Scientist: This site on an F5/8 type C domain-containing protein from Gammaproteobacteria mixes charged and polar strands with loops bearing aromatic and acidic side chains. How does a helical minibinder complement that surface well enough to displace its water?

The target is MIAFVIATTGQSHAGEVSIEAANFRNTGAEQWSVNTTLKHADTGWDHYADNWRIVDENGKVIGERVLQHPHVDEQPFTRSLSVNIPTSITTVFIEAHDKKHGWTSRRLKVDLNMAKDGRLTVRP

The starting binder is QTIKERFAEFAIKRLEELLFTVYAIAKRVRAGKGTEKDIETIKSIEREYELIKKTYLELKLYSDTKLSKLIDDLQEDLRAFYKRNGLKGFN

A model of the two together, with the target as the first chain:
Amino acid sequence: MIAFVIATTGQSHAGEVSIEAANFRNTGAEQWSVNTTLKHADTGWDHYADNWRIVDENGKVIGERVLQHPHVDEQPFTRSLSVNIPTSITTVFIEAHDKKHGWTSRRLKVDLNMAKDGRLTVRP
Amino acid sequence: QTIKERFAEFAIKRLEELLFTVYAIAKRVRAGKGTEKDIETIKSIEREYELIKKTYLELKLYSDTKLSKLIDDLQEDLRAFYKRNGLKGFN
């Protein structure tokens, strides 16, 4: 009998937060309301999506959204952030954080020039 | 300290407490250990949330980013709880 051991080599690394979507709505001048939808296999206080942020092309943090508790049963989930984005900045990135893996290696690129009537929805 | 500042400090602390309570109840209900009192507590939290939100809007505190985030947090957690448990009334 030949026994096959199935190695799940990616499970220890498959816990990064997934950024499912972001909705940007201009609320006046340089102000934006940003709704970011995340998905993550939250298991509890030891391991959950605990933050997301908006950074510019140089990695400077434009805004940061603390997430107050695990979402073990409510996935995906969406939280909002109001930010000021100078009109000179046309490209930003969304990054997410979890307690075990840190900031995501992949980030969501957002080209604000693609907004129509002050609104833009971006997906990976 | 102004009335706006005093309310904001109160609301932040209270919203954090309410969020924790909703989270704990949701976990208990999901585990099949919820009670009728848990549902009554959620409805009481919704009413308190609406009062806090009303005062928050009246005092024009929507530029306070910490307070606005907590308002959003509690709103979304309550909405998710009502949806998951087939309750009506909260939007």

Colleague: We can compare each edit with the incumbent, the best design so far. Every structure, gain, loss and neutral effect here is a computational estimate, not a measurement.

Scientist: In the model, does D72V, in binder helix 3, tighten or loosen the complex?

Colleague: It loosens the modelled complex. The aspartate forms a salt bridge with target R65 and hydrogen-bonds to target S80, including its backbone. Valine's side chain can do neither, which may explain the loss, though the variant has no reliable pose.

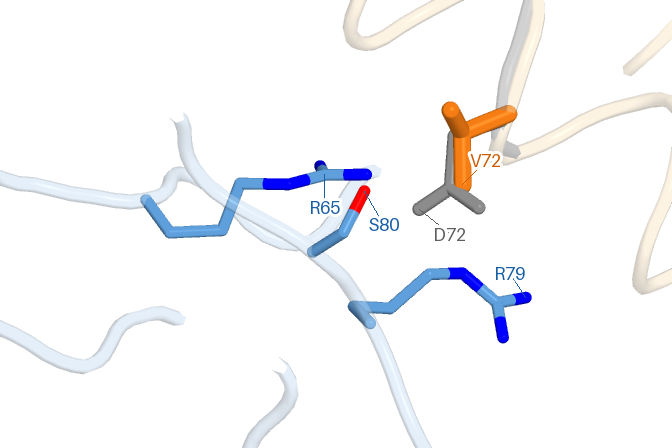
D72V overlaid on the earlier pose, with the old side chain gray, the new one orange, and target R65, R79 and S80 blue. Throughout, dashed lines are the polar contacts of just the one model drawn; the text goes by what most predictions agree on, which may be fewer bonds.

Scientist: Does Y23F, in binder helix 1, leave binding unchanged?

Colleague: No, predicted binding goes down. The tyrosine rests against target W45, H69 and P70. Phenylalanine lacks only the hydroxyl, so that group may help seat the ring, but this variant's placement is uncertain.

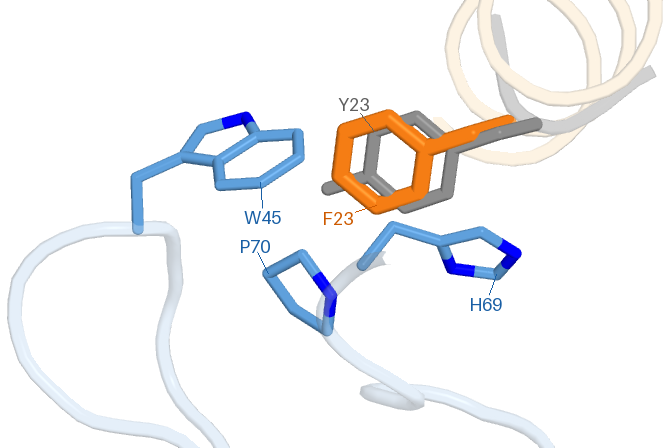
Y23F beside target W45, H69 and P70.

Scientist: Is the binder improved by L70K, in helix 3?

Colleague: It appears not; predicted binding worsens. The leucine lies against target Q68, and with lysine no dependable pose emerges. A long, charged side chain may fit poorly there.

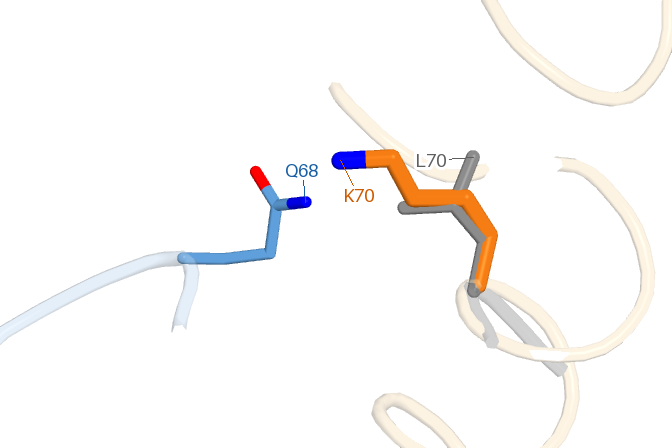
L70K overlaid on the earlier pose, near target Q68.

Scientist: Does binder Y23H tighten or loosen the modelled complex?

Colleague: It loosens it, and the model cannot place the binder with confidence. Histidine's smaller, more polar ring may be a poor substitute for tyrosine against target W45, H69 and P70.

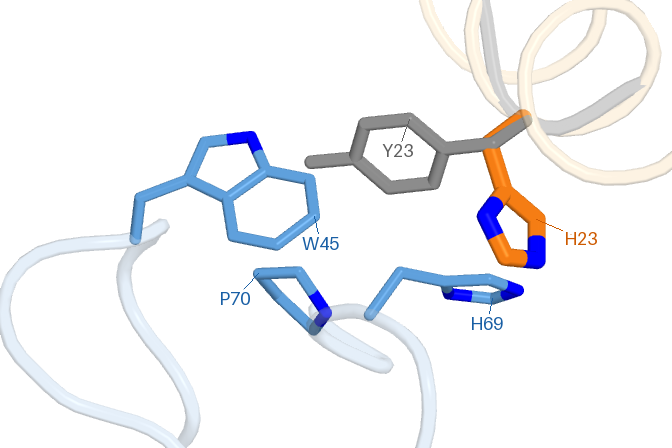
Y23H overlaid on the earlier pose, near target W45, H69 and P70.

Scientist: Does binder L70M leave binding unchanged?

Colleague: No, computed binding falls, and the pose is unresolved. Methionine is uncharged, so charge alone cannot explain both losses at this position. Perhaps long, flexible side chains sit badly beside target Q68.

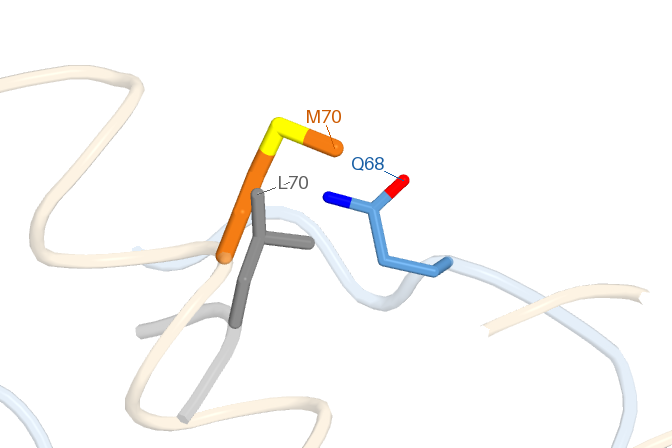
L70M beside target Q68.

Scientist: Is the binder improved by R84K, in helix 3?

Colleague: It appears so in the predictions, and the edit is carried forward. Both arginine and lysine are positive and only graze target D73, so the contacts don't explain the gain.

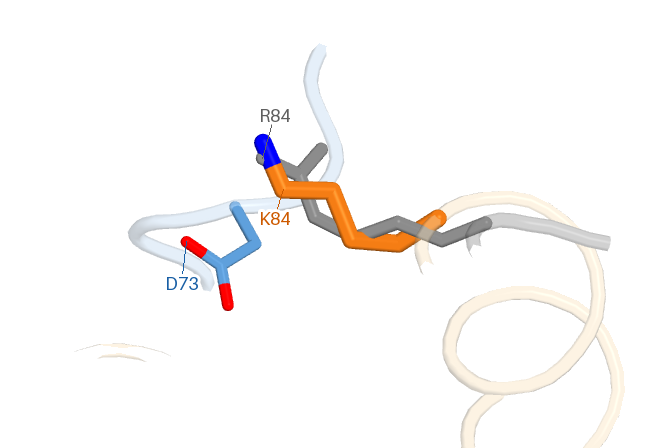
R84K beside target D73.

Scientist: In the model, does binder Y23I tighten or loosen the complex?

Colleague: Neither; it ranks about level, and the incumbent stays. Isoleucine gives up tyrosine's packing against target W45, H69 and P70 and finds no lasting partner. The binder adopts a different pose, however, so the side chains need not be interchangeable in the original one.

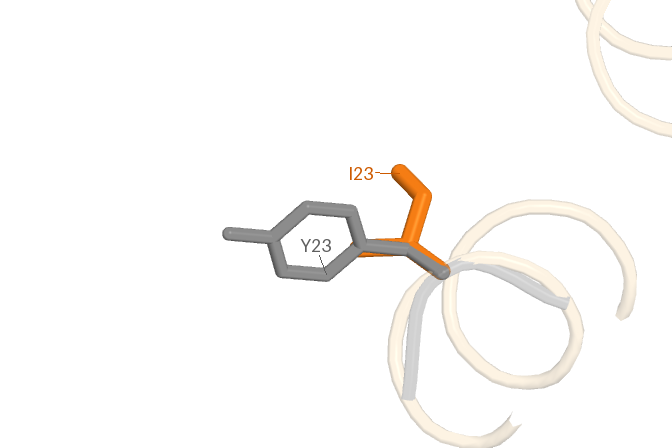
Y23I with the old binder overlaid on the new pose and no target residue near enough to draw.

Scientist: Does E76F, in binder helix 3, leave binding unchanged?

Colleague: No, predicted binding drops sharply. The glutamate lies against target R79, whereas the variant has no trustworthy pose. A bulky ring may crowd this part of the interface.

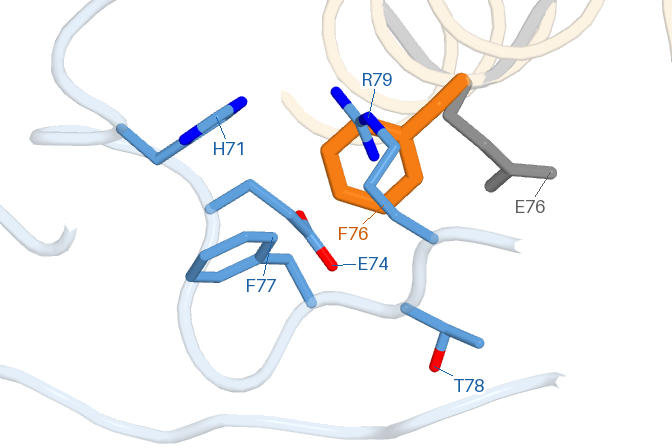
E76F overlaid on the earlier pose, near target H71, E74 and R79.

Scientist: Is the binder improved by K69Q, in helix 3?

Colleague: It appears so, by a large predicted margin, and this becomes the incumbent. Like lysine, glutamine hydrogen-bonds to the backbone of target E64, rests against target R65 and bonds to it through its own backbone. Binder D72 even loses a hydrogen bond to target S80. The contacts don't explain the gain, but removing a positive charge beside target R65 plausibly relieves repulsion.

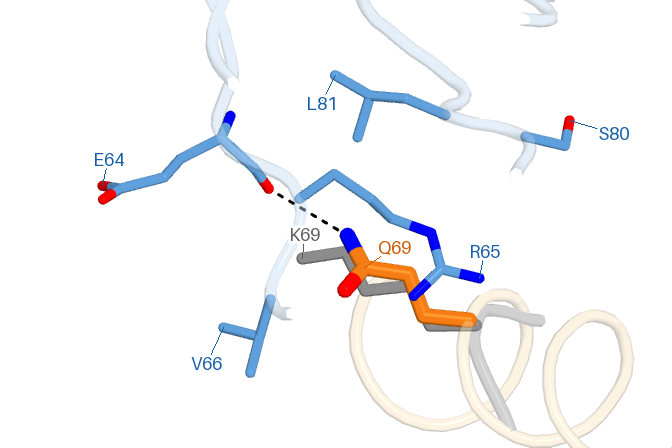
K69Q beside target E64, R65, V66 and S80.

Scientist: Does binder L70S tighten or loosen the modelled complex?

Colleague: Neither appreciably, so leucine stays. In the incumbent it only brushes target Q68, and serine makes no persistent contact. Binder Y23 gains a hydrogen bond to target W45, while binder Q69 loses its bond to the target E64 backbone. Those changes may offset each other.

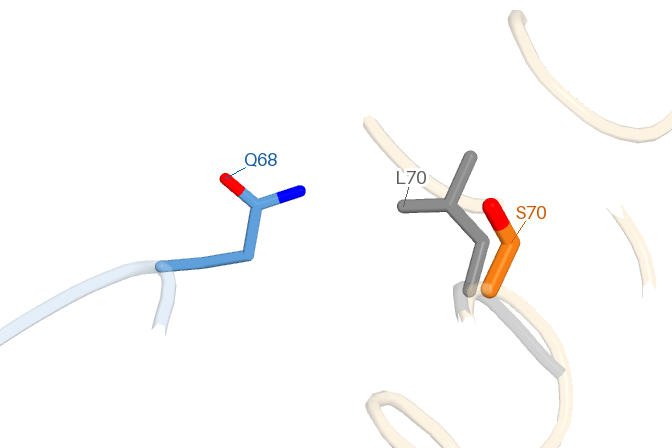
L70S beside target Q68.

Scientist: Does D73W, in the binder's helix 3, leave binding unchanged?

Colleague: No, computed binding falls steeply. Binder D73 forms salt bridges with target R65 and R79, and the variant cannot be placed reliably. Tryptophan removes the complementary charge and adds bulk, and either could be responsible.

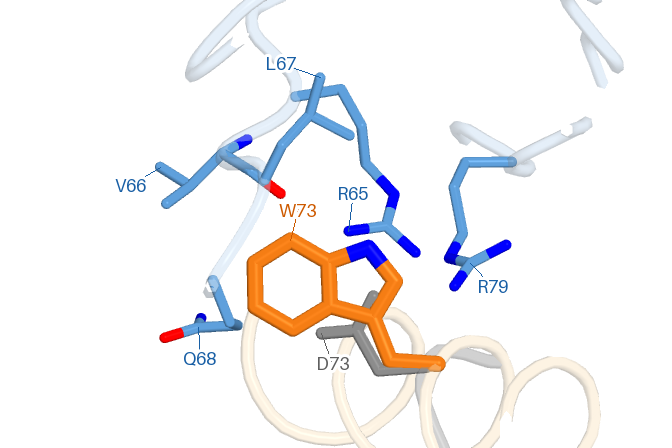
Binder D73W overlaid on the earlier pose, near target R65, Q68 and R79.

Scientist: Is the binder improved by T65N, in helix 3?

Colleague: The predictions suggest so, and the edit joins the incumbent. Threonine has no consistent target contact, while asparagine just reaches target S82. An amide suits a polar neighbour, but so light a touch is a thin explanation.

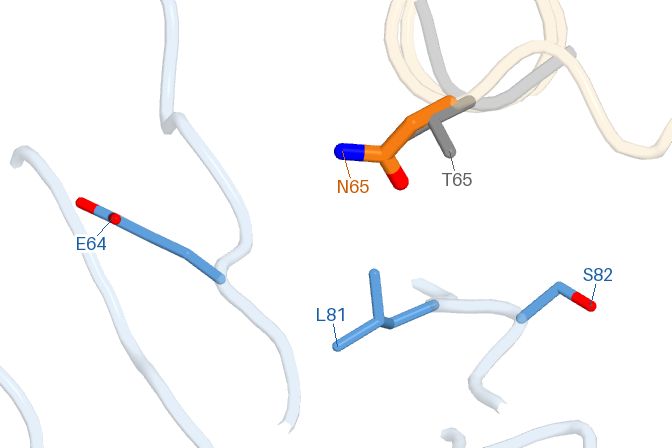
T65N beside target E64, L81 and S82.

Scientist: In the model, does L19P, in binder helix 1, tighten or loosen the complex?

Colleague: It greatly loosens the modelled complex. Leucine sits against target Q68 and H69; proline keeps only Q68. Binder Q69 also loses hydrogen bonds to the backbone of target E64 and V66, although binder D72, D73 and K84 gain contacts. Proline lacks the backbone hydrogen that helices rely on, so it may distort helix 1.

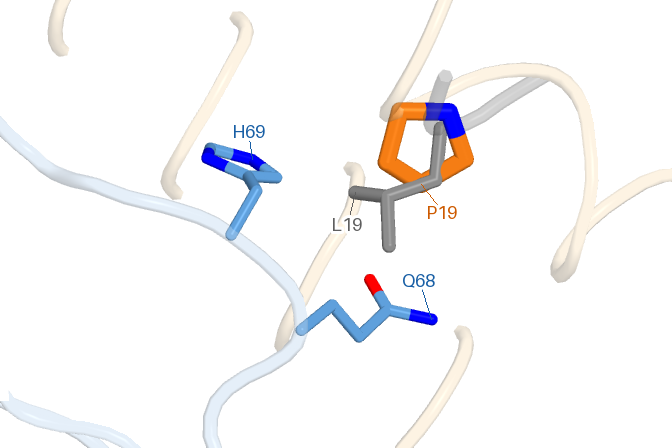
L19P beside target Q68 and H69.

Scientist: Does binder E76G leave binding unchanged?

Colleague: No, predicted binding goes up, and the edit is kept. Glutamate's packing against target R79 gives way to glancing contact with target E74 and R79, and binder D72 now settles against that arginine. Given the phenylalanine result, this position may benefit from less bulk, despite glycine's usual cost in a helix.

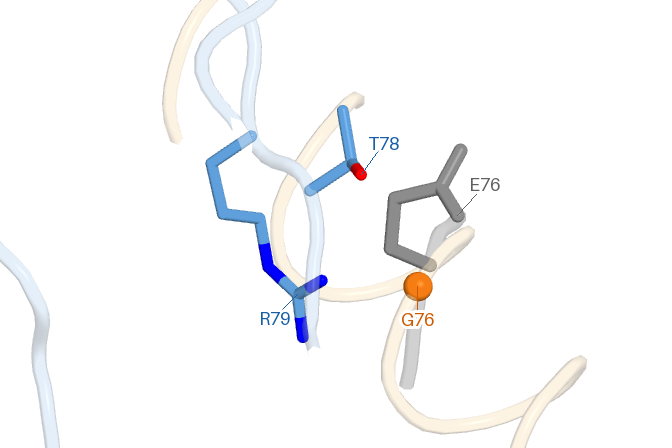
E76G beside target T78 and R79.

Scientist: Is the binder improved by A11F, in helix 1?

Colleague: It appears not; predicted binding hardly changes, and alanine stays. Neither residue keeps in contact with the target, so the ring presumably adds nothing to the interface.

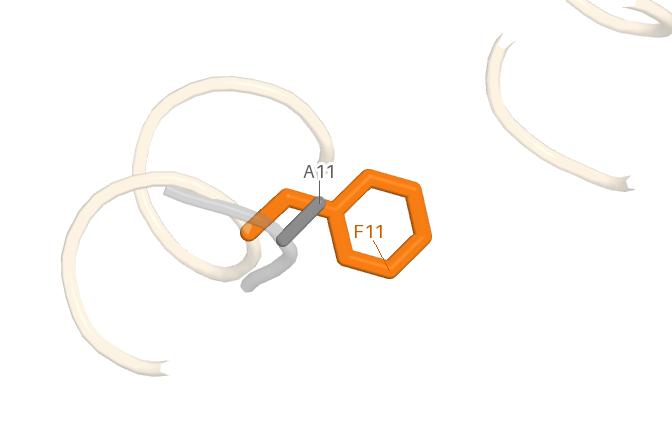
A11F, with no target residue near enough to draw.

Scientist: Does F20K, in binder helix 1, tighten or loosen the modelled complex?

Colleague: Neither; it ranks about the same, and the incumbent stands. Phenylalanine lies against target W45 and Q68, while lysine has no stable partner. Binder L19 also loses its packing with target Q68 and H69, as does binder D72 with target R79. The contacts don't explain why this costs so little.

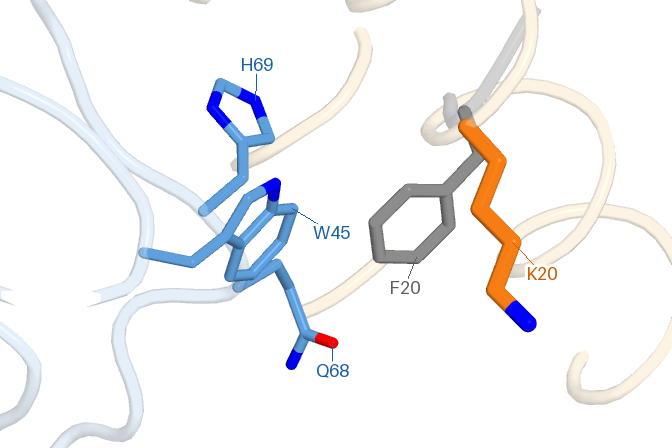
F20K beside target W45, Q68 and H69.

Scientist: Which design ranks best overall?

Colleague: The one carrying R84K, K69Q, T65N and E76G. It ranks far above the start, with a confidently predicted interface.

Its sequence is QTIKERFAEFAIKRLEELLFTVYAIAKRVRAGKGTEKDIETIKSIEREYELIKKTYLELKLYSDNKLSQLIDDLQGDLRAFYKKNGLKGFN

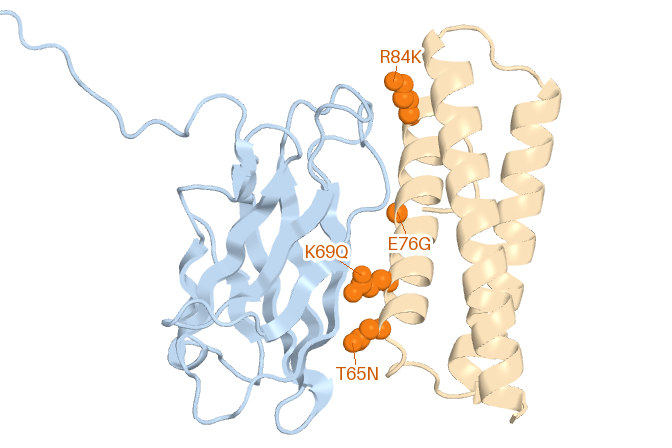
The final complex, with the target pale blue, the binder pale orange and side chains that differ from the start as orange spheres.

Scientist: What does this target want from a binder?

Colleague: The predictions favor acidic side chains facing target R65 and R79, supplied by binder D72, D73 and D77, though D77 is never varied. Nearby on the binder, they prefer neutral glutamine to lysine at 69, glycine at 76, asparagine at 65 and lysine at 84. In the best design, binder K84 and the unvaried R30 form salt bridges with target D73.

On helix 1, binder L19, F20 and Y23 cover the target's loop residues W45, Q68, H69 and P70. Tyrosine is the preferred ring at 23, although isoleucine ties in another pose, and position 20 tolerates lysine. The predictions argue against hydrophobic replacements for the aspartates at binder 72 and 73, a bulky ring at 76, long flexible side chains at 70, and proline at 19.